Minibinder substitutions against choline-binding protein A

A tryptophan on a β-strand was the landmark of this site on choline-binding protein A from Lachnospiraceae, a surface of strands and loops that also offered a second tryptophan, tyrosines and a histidine. The binder was a 94-residue minibinder. All structures were predicted, and every binding outcome was computed from them rather than measured.

Target sequence: MFAVVPAFASPEHAKTGNFSWVTTNNSWVAYNEQGGLATGWIKYHDNIYYLNKSGVMKTGWIKEDNNWYYLKEDSGELITNQWVDNYYLDATGKMAKIR

Starting binder sequence: QTLMELLKDATPIGSTMSPNEITLIFRMPDGTTVTVFIEKSSSGILQQFITMFEAILANPKRMAKLSKSERKALRKALRKLKQMRREHEAEKAQ

In the starting model, the binder's third strand ran alongside a target strand, with backbone hydrogen bonds from Thr35 to target Thr23 and from Phe37 to target Trp21. Binder Val36 rested against target Val22. Further contacts came from the binder's first two helices and the loop after the third strand. All substitutions below were in the binder.

Trial 1. Together, p.Gln1Ile, p.Phe37Trp and p.Gln48Leu decreased the binder's predicted affinity for the target. Position 1 remained peripheral, and Trp37 kept the backbone bond to target Trp21 and the packing against Trp21 and Trp28. In the second helix, Leu48 could not reproduce the hydrogen bond from Gln48 to the backbone of target Gln34. That was the visible change, but the cost could not be assigned to any one substitution. The starting design was retained.

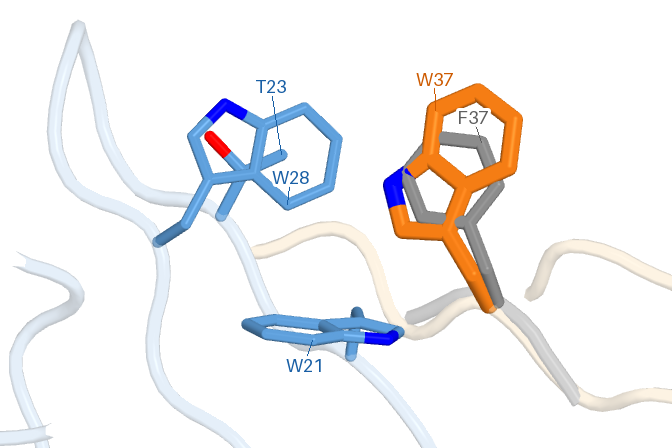
Position 37 in p.Phe37Trp beside target Trp21, Thr23 and Trp28, with the old side chain gray, the new one orange and target residues blue. Each close-up shows one of several predicted models, with close polar atoms joined by dashes; the description keeps to bonds found in a majority of the models.

Trial 2. In the modelled complex, the variant with p.Gln1Met, p.Thr33Tyr and p.Gly44Ala bound about as favorably as the best design so far. Met1 and Ala44 only grazed the target, as their predecessors had. Tyr33, in the third strand, gained a hydrogen bond involving the backbone with target Thr24, but this brought no net benefit, and the set was not kept.

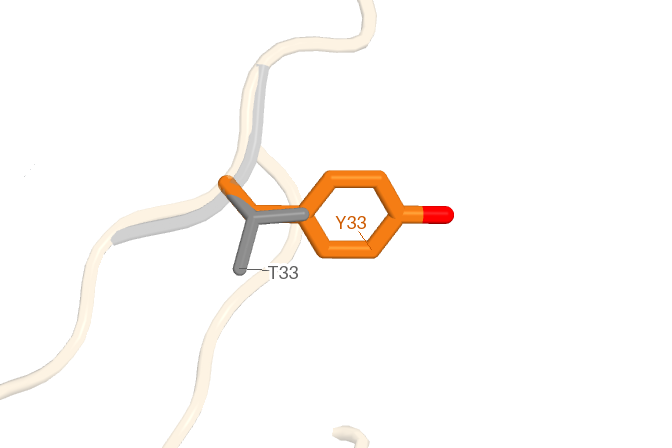
The p.Thr33Tyr substitution, with no target residue near enough to be drawn.

Trial 3. The variant carrying p.Thr35Glu, p.Ser41Pro and p.Ser42Ala was predicted to bind less strongly than the best design so far. Glu35 preserved the backbone pairing with target Thr23, and Ala42 made only glancing contacts. Pro41 lost the hydrogen bonds that serine had made to target Asn18. Proline has neither a hydroxyl nor a backbone NH and restricts a loop's shape, so it was a plausible but unconfirmed cause. The variant was dropped.

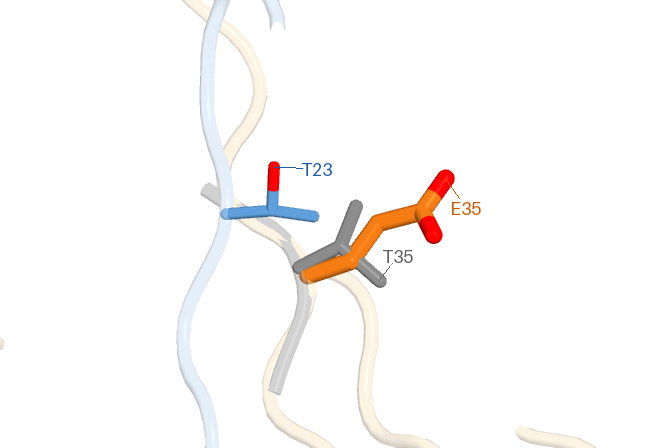
The p.Thr35Glu substitution next to target Thr23.

Trial 4. With p.Leu3Met, p.Phe37Leu and p.Ile38Lys, the predicted complex was much looser than that of the best design so far. No reliable placement of the binder emerged, so new contacts could not be read. Leu3 had packed against target Tyr31 and Gly35, Phe37 had met both tryptophans, and Ile38 had just brushed target Ser20. Removing the aromatic ring or adding a charge to the pairing strand might have been responsible. None of the changes was kept.

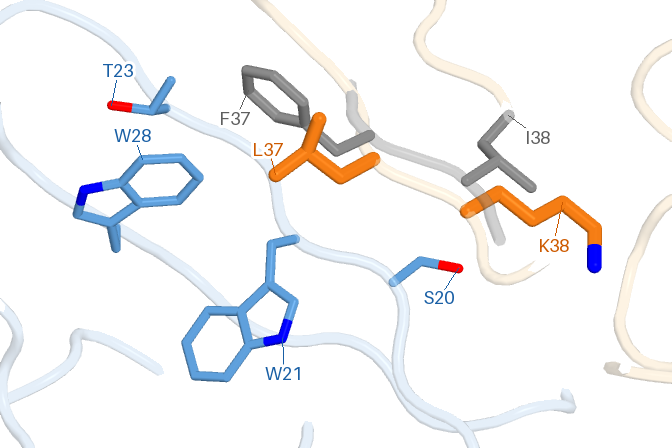
The p.Phe37Leu and p.Ile38Lys substitutions, with target Ser20, Trp21, Thr23 and Trp28.

Trial 5. Introducing p.Phe37Ala and p.Ile38Asn sharply decreased the computed affinity. Ala37 still made the backbone bond to target Trp21, but its methyl group no longer packed against Trp21 or Trp28. A new hydrogen bond from Asn38 to target Ser20 did not compensate. Together with the preceding trial, this suggested that the tryptophans needed a broad aromatic partner, although position 38 had changed both times. The starting design stood.

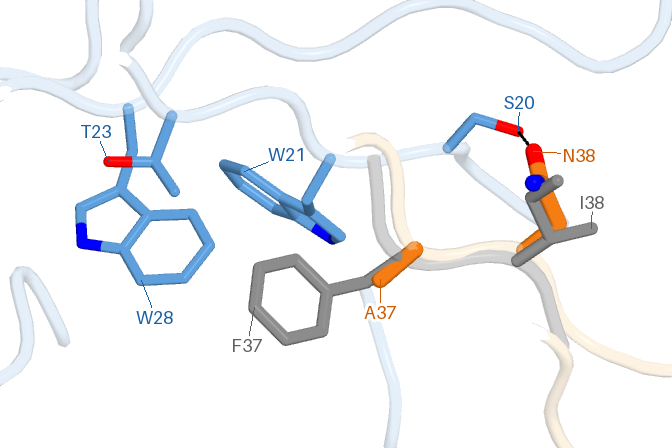
The p.Phe37Ala and p.Ile38Asn substitutions, with target Ser20, Trp21, Thr23 and Trp28.

Trial 6. In the models, p.Ser42Ala alone bound about as favorably as the best design so far. This loop residue stayed in light contact with target Asn18 and Ser20 and now also brushed Glu33. Nearby, binder Ile45 gained a backbone hydrogen bond to target Glu33. The serine hydroxyl thus appeared dispensable, but the variant was not adopted.

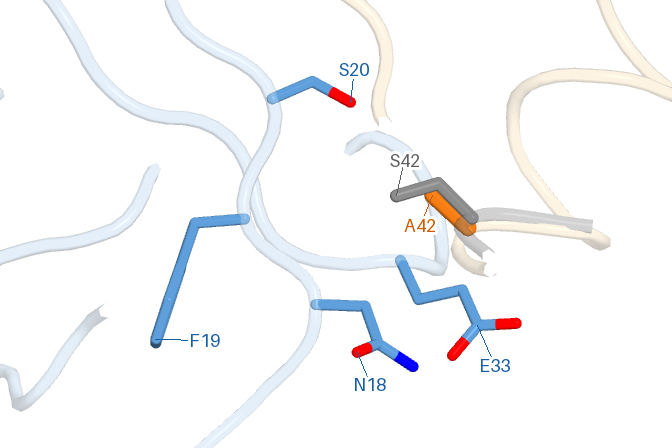
The p.Ser42Ala substitution, with target Asn18, Phe19, Ser20 and Glu33.

Trial 7. The variant combining p.Ser42Ala with p.Ile45Val was predicted to bind more strongly than the best design so far. Ala42 now packed against target Asn18. Val45, in the second helix, kept isoleucine's packing against target Glu33 and made the backbone bond seen in the previous trial, while binder Glu39 lost its packing against target Tyr44. Since Ala42 alone had been neutral, the gain depended on valine, by itself or in partnership. Its shorter side chain may have let the loop and helix settle closer. Both substitutions were carried forward.

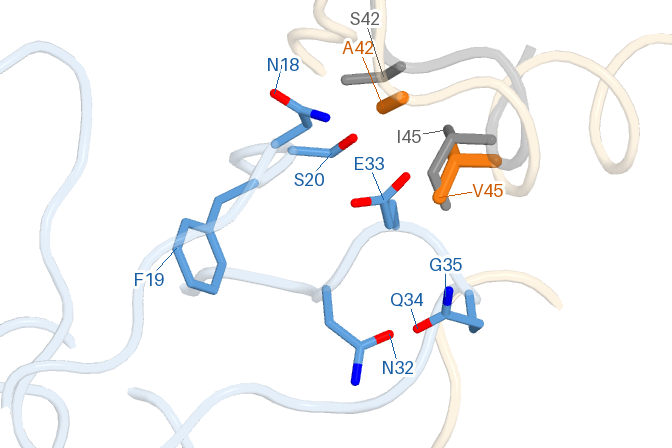
The p.Ile45Val and p.Ser42Ala substitutions, with target residues including Asn18, Ser20, Glu33 and Gln34.

Trial 8. The complex bearing p.Leu3Val and p.Glu39Arg was computed to be far looser than that of the best design so far. Val3 kept leucine's contacts with target Tyr31 and Gly35. Arg39, in the third strand, lay against target Tyr44 but lost glutamate's hydrogen bonds to Tyr44 and His45 and its packing on His45. A carboxylate can accept bonds from tyrosine and histidine, whereas arginine's guanidinium only donates, making the charge reversal the likelier cause. The pair was rejected.

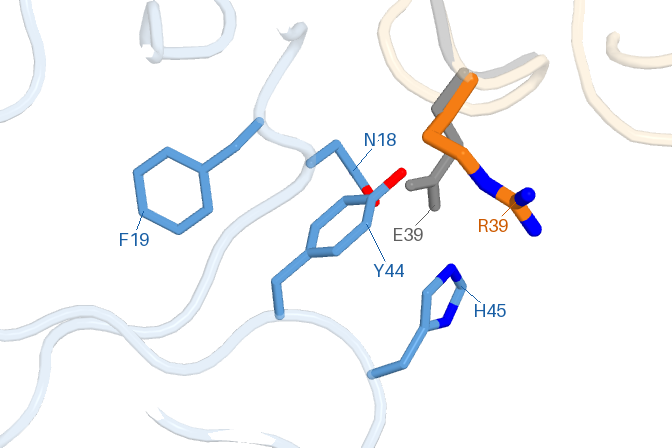
The p.Glu39Arg substitution, with target Asn18, Phe19, Tyr44 and His45.

Trial 9. Substitutions p.Leu3Gln and p.Thr32Ser greatly decreased the predicted affinity, and the binder could not be placed with confidence. Thr32 had made only slight contact with target Thr24, whereas Leu3 had held the first helix against target Tyr31 and Gly35. A polar amide was probably a poor replacement on this nonpolar patch, though it was not tested alone. Neither change was kept.

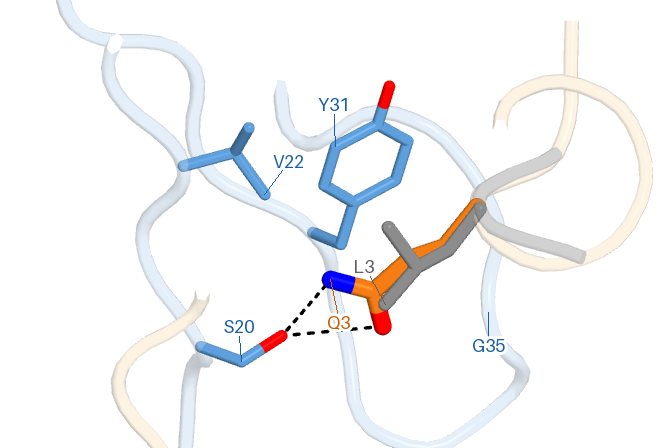
The p.Leu3Gln substitution, with target Ser20, Val22, Tyr31 and Gly35.

Trial 10. When modelled with the target, the p.Leu3Met, p.Thr35Ser and p.Glu39Lys variant bound less favorably than the best design so far. Met3 retained leucine's contacts and also reached target Val22, and Ser35 kept the strand pairing. Lys39 packed against target Asn18 and Tyr44 but, like arginine, gave up the hydrogen bonds to Tyr44 and His45. This strengthened the inference that glutamate suited the position, and the variant was set aside.

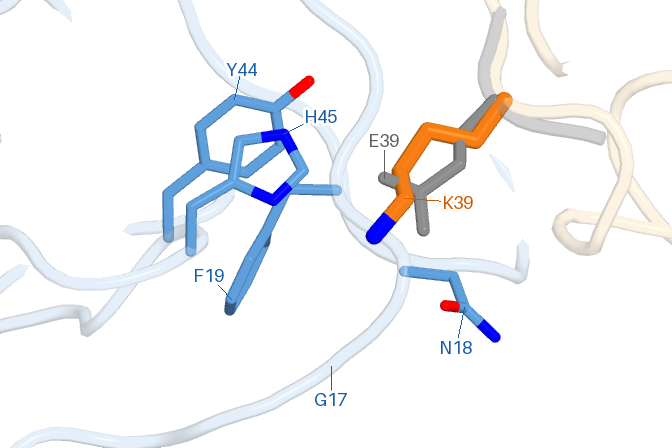
The p.Glu39Lys substitution, with target residues including Asn18, Tyr44 and His45.

Trial 11. Judging by the predictions, the variant with p.Leu6Tyr, p.Pro12Phe and p.Met52Phe bound more strongly than the best design so far. Tyr6, in the first helix, added target Thr24 to leucine's faint contacts with Val22 and Tyr31. Positions 12 and 52, in the first strand and second helix, had no stable target contact before or after. Binder Glu39 regained its packing against target Tyr44. The aromatic residues might have adjusted the binder's own fold, but the contacts did not single out a cause. All three were carried forward.

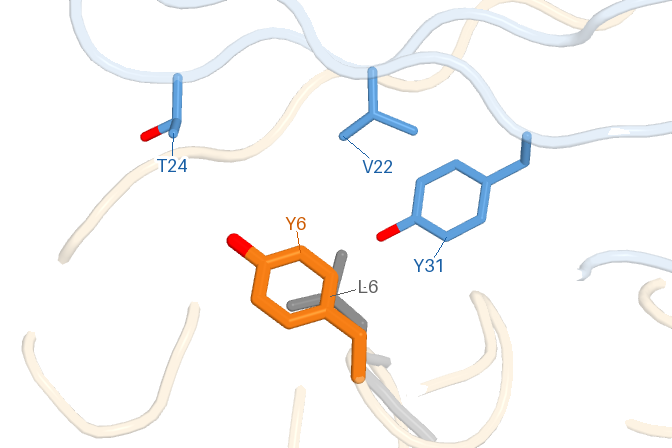
The p.Leu6Tyr substitution, with target Val22, Thr24 and Tyr31.

Trial 12. The complex with p.Ile38Val and p.Gln48Gly was predicted to be about as tight as that of the best design so far. Val38 skimmed target Ser20 as isoleucine had. Gly48 lost the hydrogen bond to target Gln34, and binder Leu3 no longer packed against target Gly35. The Gln48 bond therefore seemed expendable here, which cast doubt on its loss as the explanation for trial 1. The pair was not adopted.

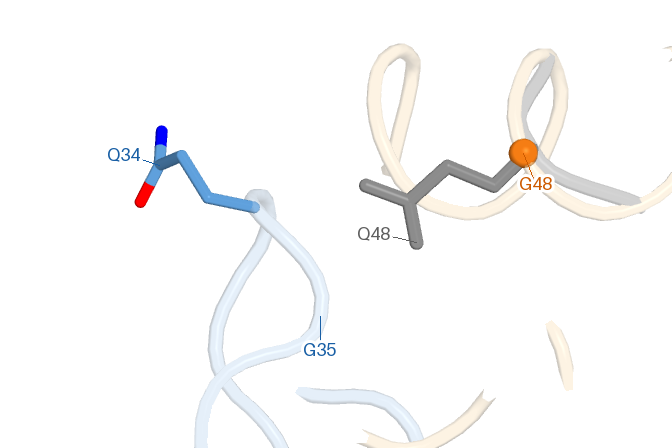
The p.Gln48Gly substitution, with target Gln34 and Gly35.

Trial 13. The single substitution p.His88Asp increased the predicted affinity. Neither histidine nor aspartate at this position in the fourth helix made a persistent target contact. Elsewhere, binder Ser41 gained packing against target Asn18, and binder Gly44 gained a backbone hydrogen bond to target Glu33. The effect was presumably indirect, and the contacts did not reveal how it arose. Asp88 was carried forward.

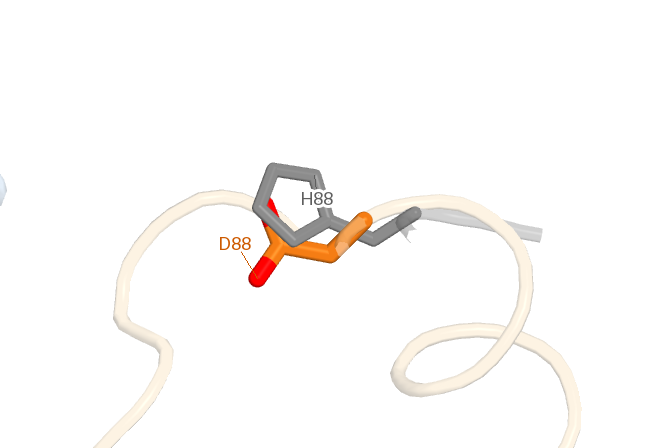
The p.His88Asp substitution, with no target residue close enough to appear.

Trial 14. In the calculations, the p.Leu3Trp variant bound far less favorably than the best design so far and found no dependable binding position. Leucine had packed against target Tyr31 and Gly35 while forming a backbone bond with Gly35. The rigid indole was probably too bulky for an approach that close. This trial isolated the sensitivity of position 3, and leucine stayed.

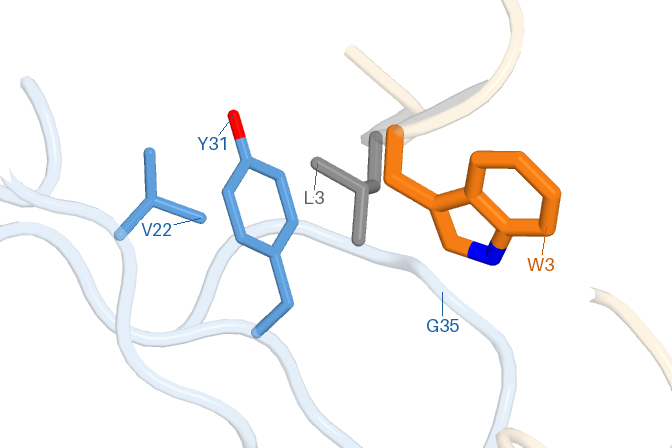
The p.Leu3Trp substitution, with target Val22, Tyr31 and Gly35.

Trial 15. The variant with p.Leu3Met, p.Phe37Tyr and p.Ser41Ala was expected to bind about as strongly as the best design so far. Flexible Met3 again kept leucine's contacts and reached target Val22, and Tyr37 preserved the backbone bond and the packing against both tryptophans. Ala41 still packed against target Asn18 but lost its hydrogen bonds. Unless the other changes masked a cost, those bonds were not essential, so any harm from proline may have come from its rigidity. The set was not kept.

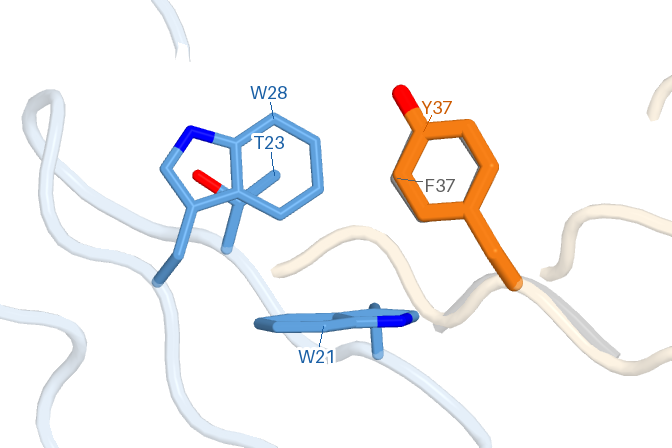
The p.Phe37Tyr substitution, with target Trp21, Thr23 and Trp28.

Trial 16. The modelled complex bearing p.Thr35Tyr was about as tight as that of the best design so far. Tyr35 kept the backbone bond to target Thr23 and added packing against it, without evident benefit. Threonine, glutamate, serine and tyrosine had all supported that bond, suggesting that this position contributed chiefly through its backbone. Threonine was retained.

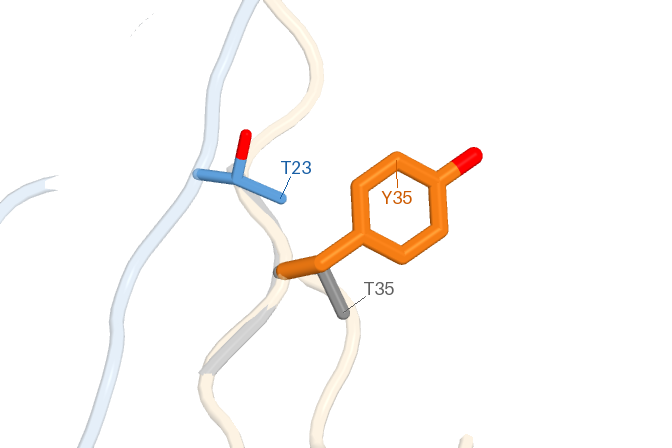
The p.Thr35Tyr substitution next to target Thr23.

The best design overall came from trial 13 and carried p.Leu6Tyr, p.Pro12Phe, p.Ser42Ala, p.Ile45Val, p.Met52Phe and p.His88Asp. It was predicted to bind far better than the starting design, through a confidently modelled interface.

Final binder sequence: QTLMEYLKDATFIGSTMSPNEITLIFRMPDGTTVTVFIEKSASGVLQQFITFFEAILANPKRMAKLSKSERKALRKALRKLKQMRREDEAEKAQ

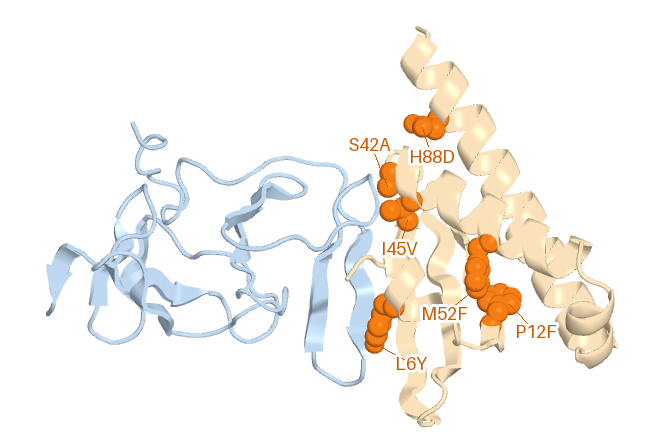
The whole final complex, with the target pale blue, the binder pale orange and side chains that differ from the start as orange spheres.

The predictions favored a binder strand paired with target Trp21 and Thr23, with binder Val34 and Val36 packing against target Thr24 and Val22. They favored phenylalanine at binder position 37 against target Trp21 and Trp28, with tyrosine apparently acceptable, and glutamate at 39 facing target Tyr44 and His45. Binder position 3 suited a medium-sized nonpolar side chain, leucine or possibly methionine, against target Tyr31 and Gly35. Compact residues at 41, 42 and 45 fitted beside target Asn18 and Glu33. The aromatic trio at 6, 12 and 52 and aspartate at 88 were also favored, for less clear reasons.

The clearest thing to avoid was tryptophan at binder position 3. On the evidence of combined substitutions, the predictions also disfavored glutamine there, a nonaromatic residue at 37, a positive charge at 39 and proline at 41.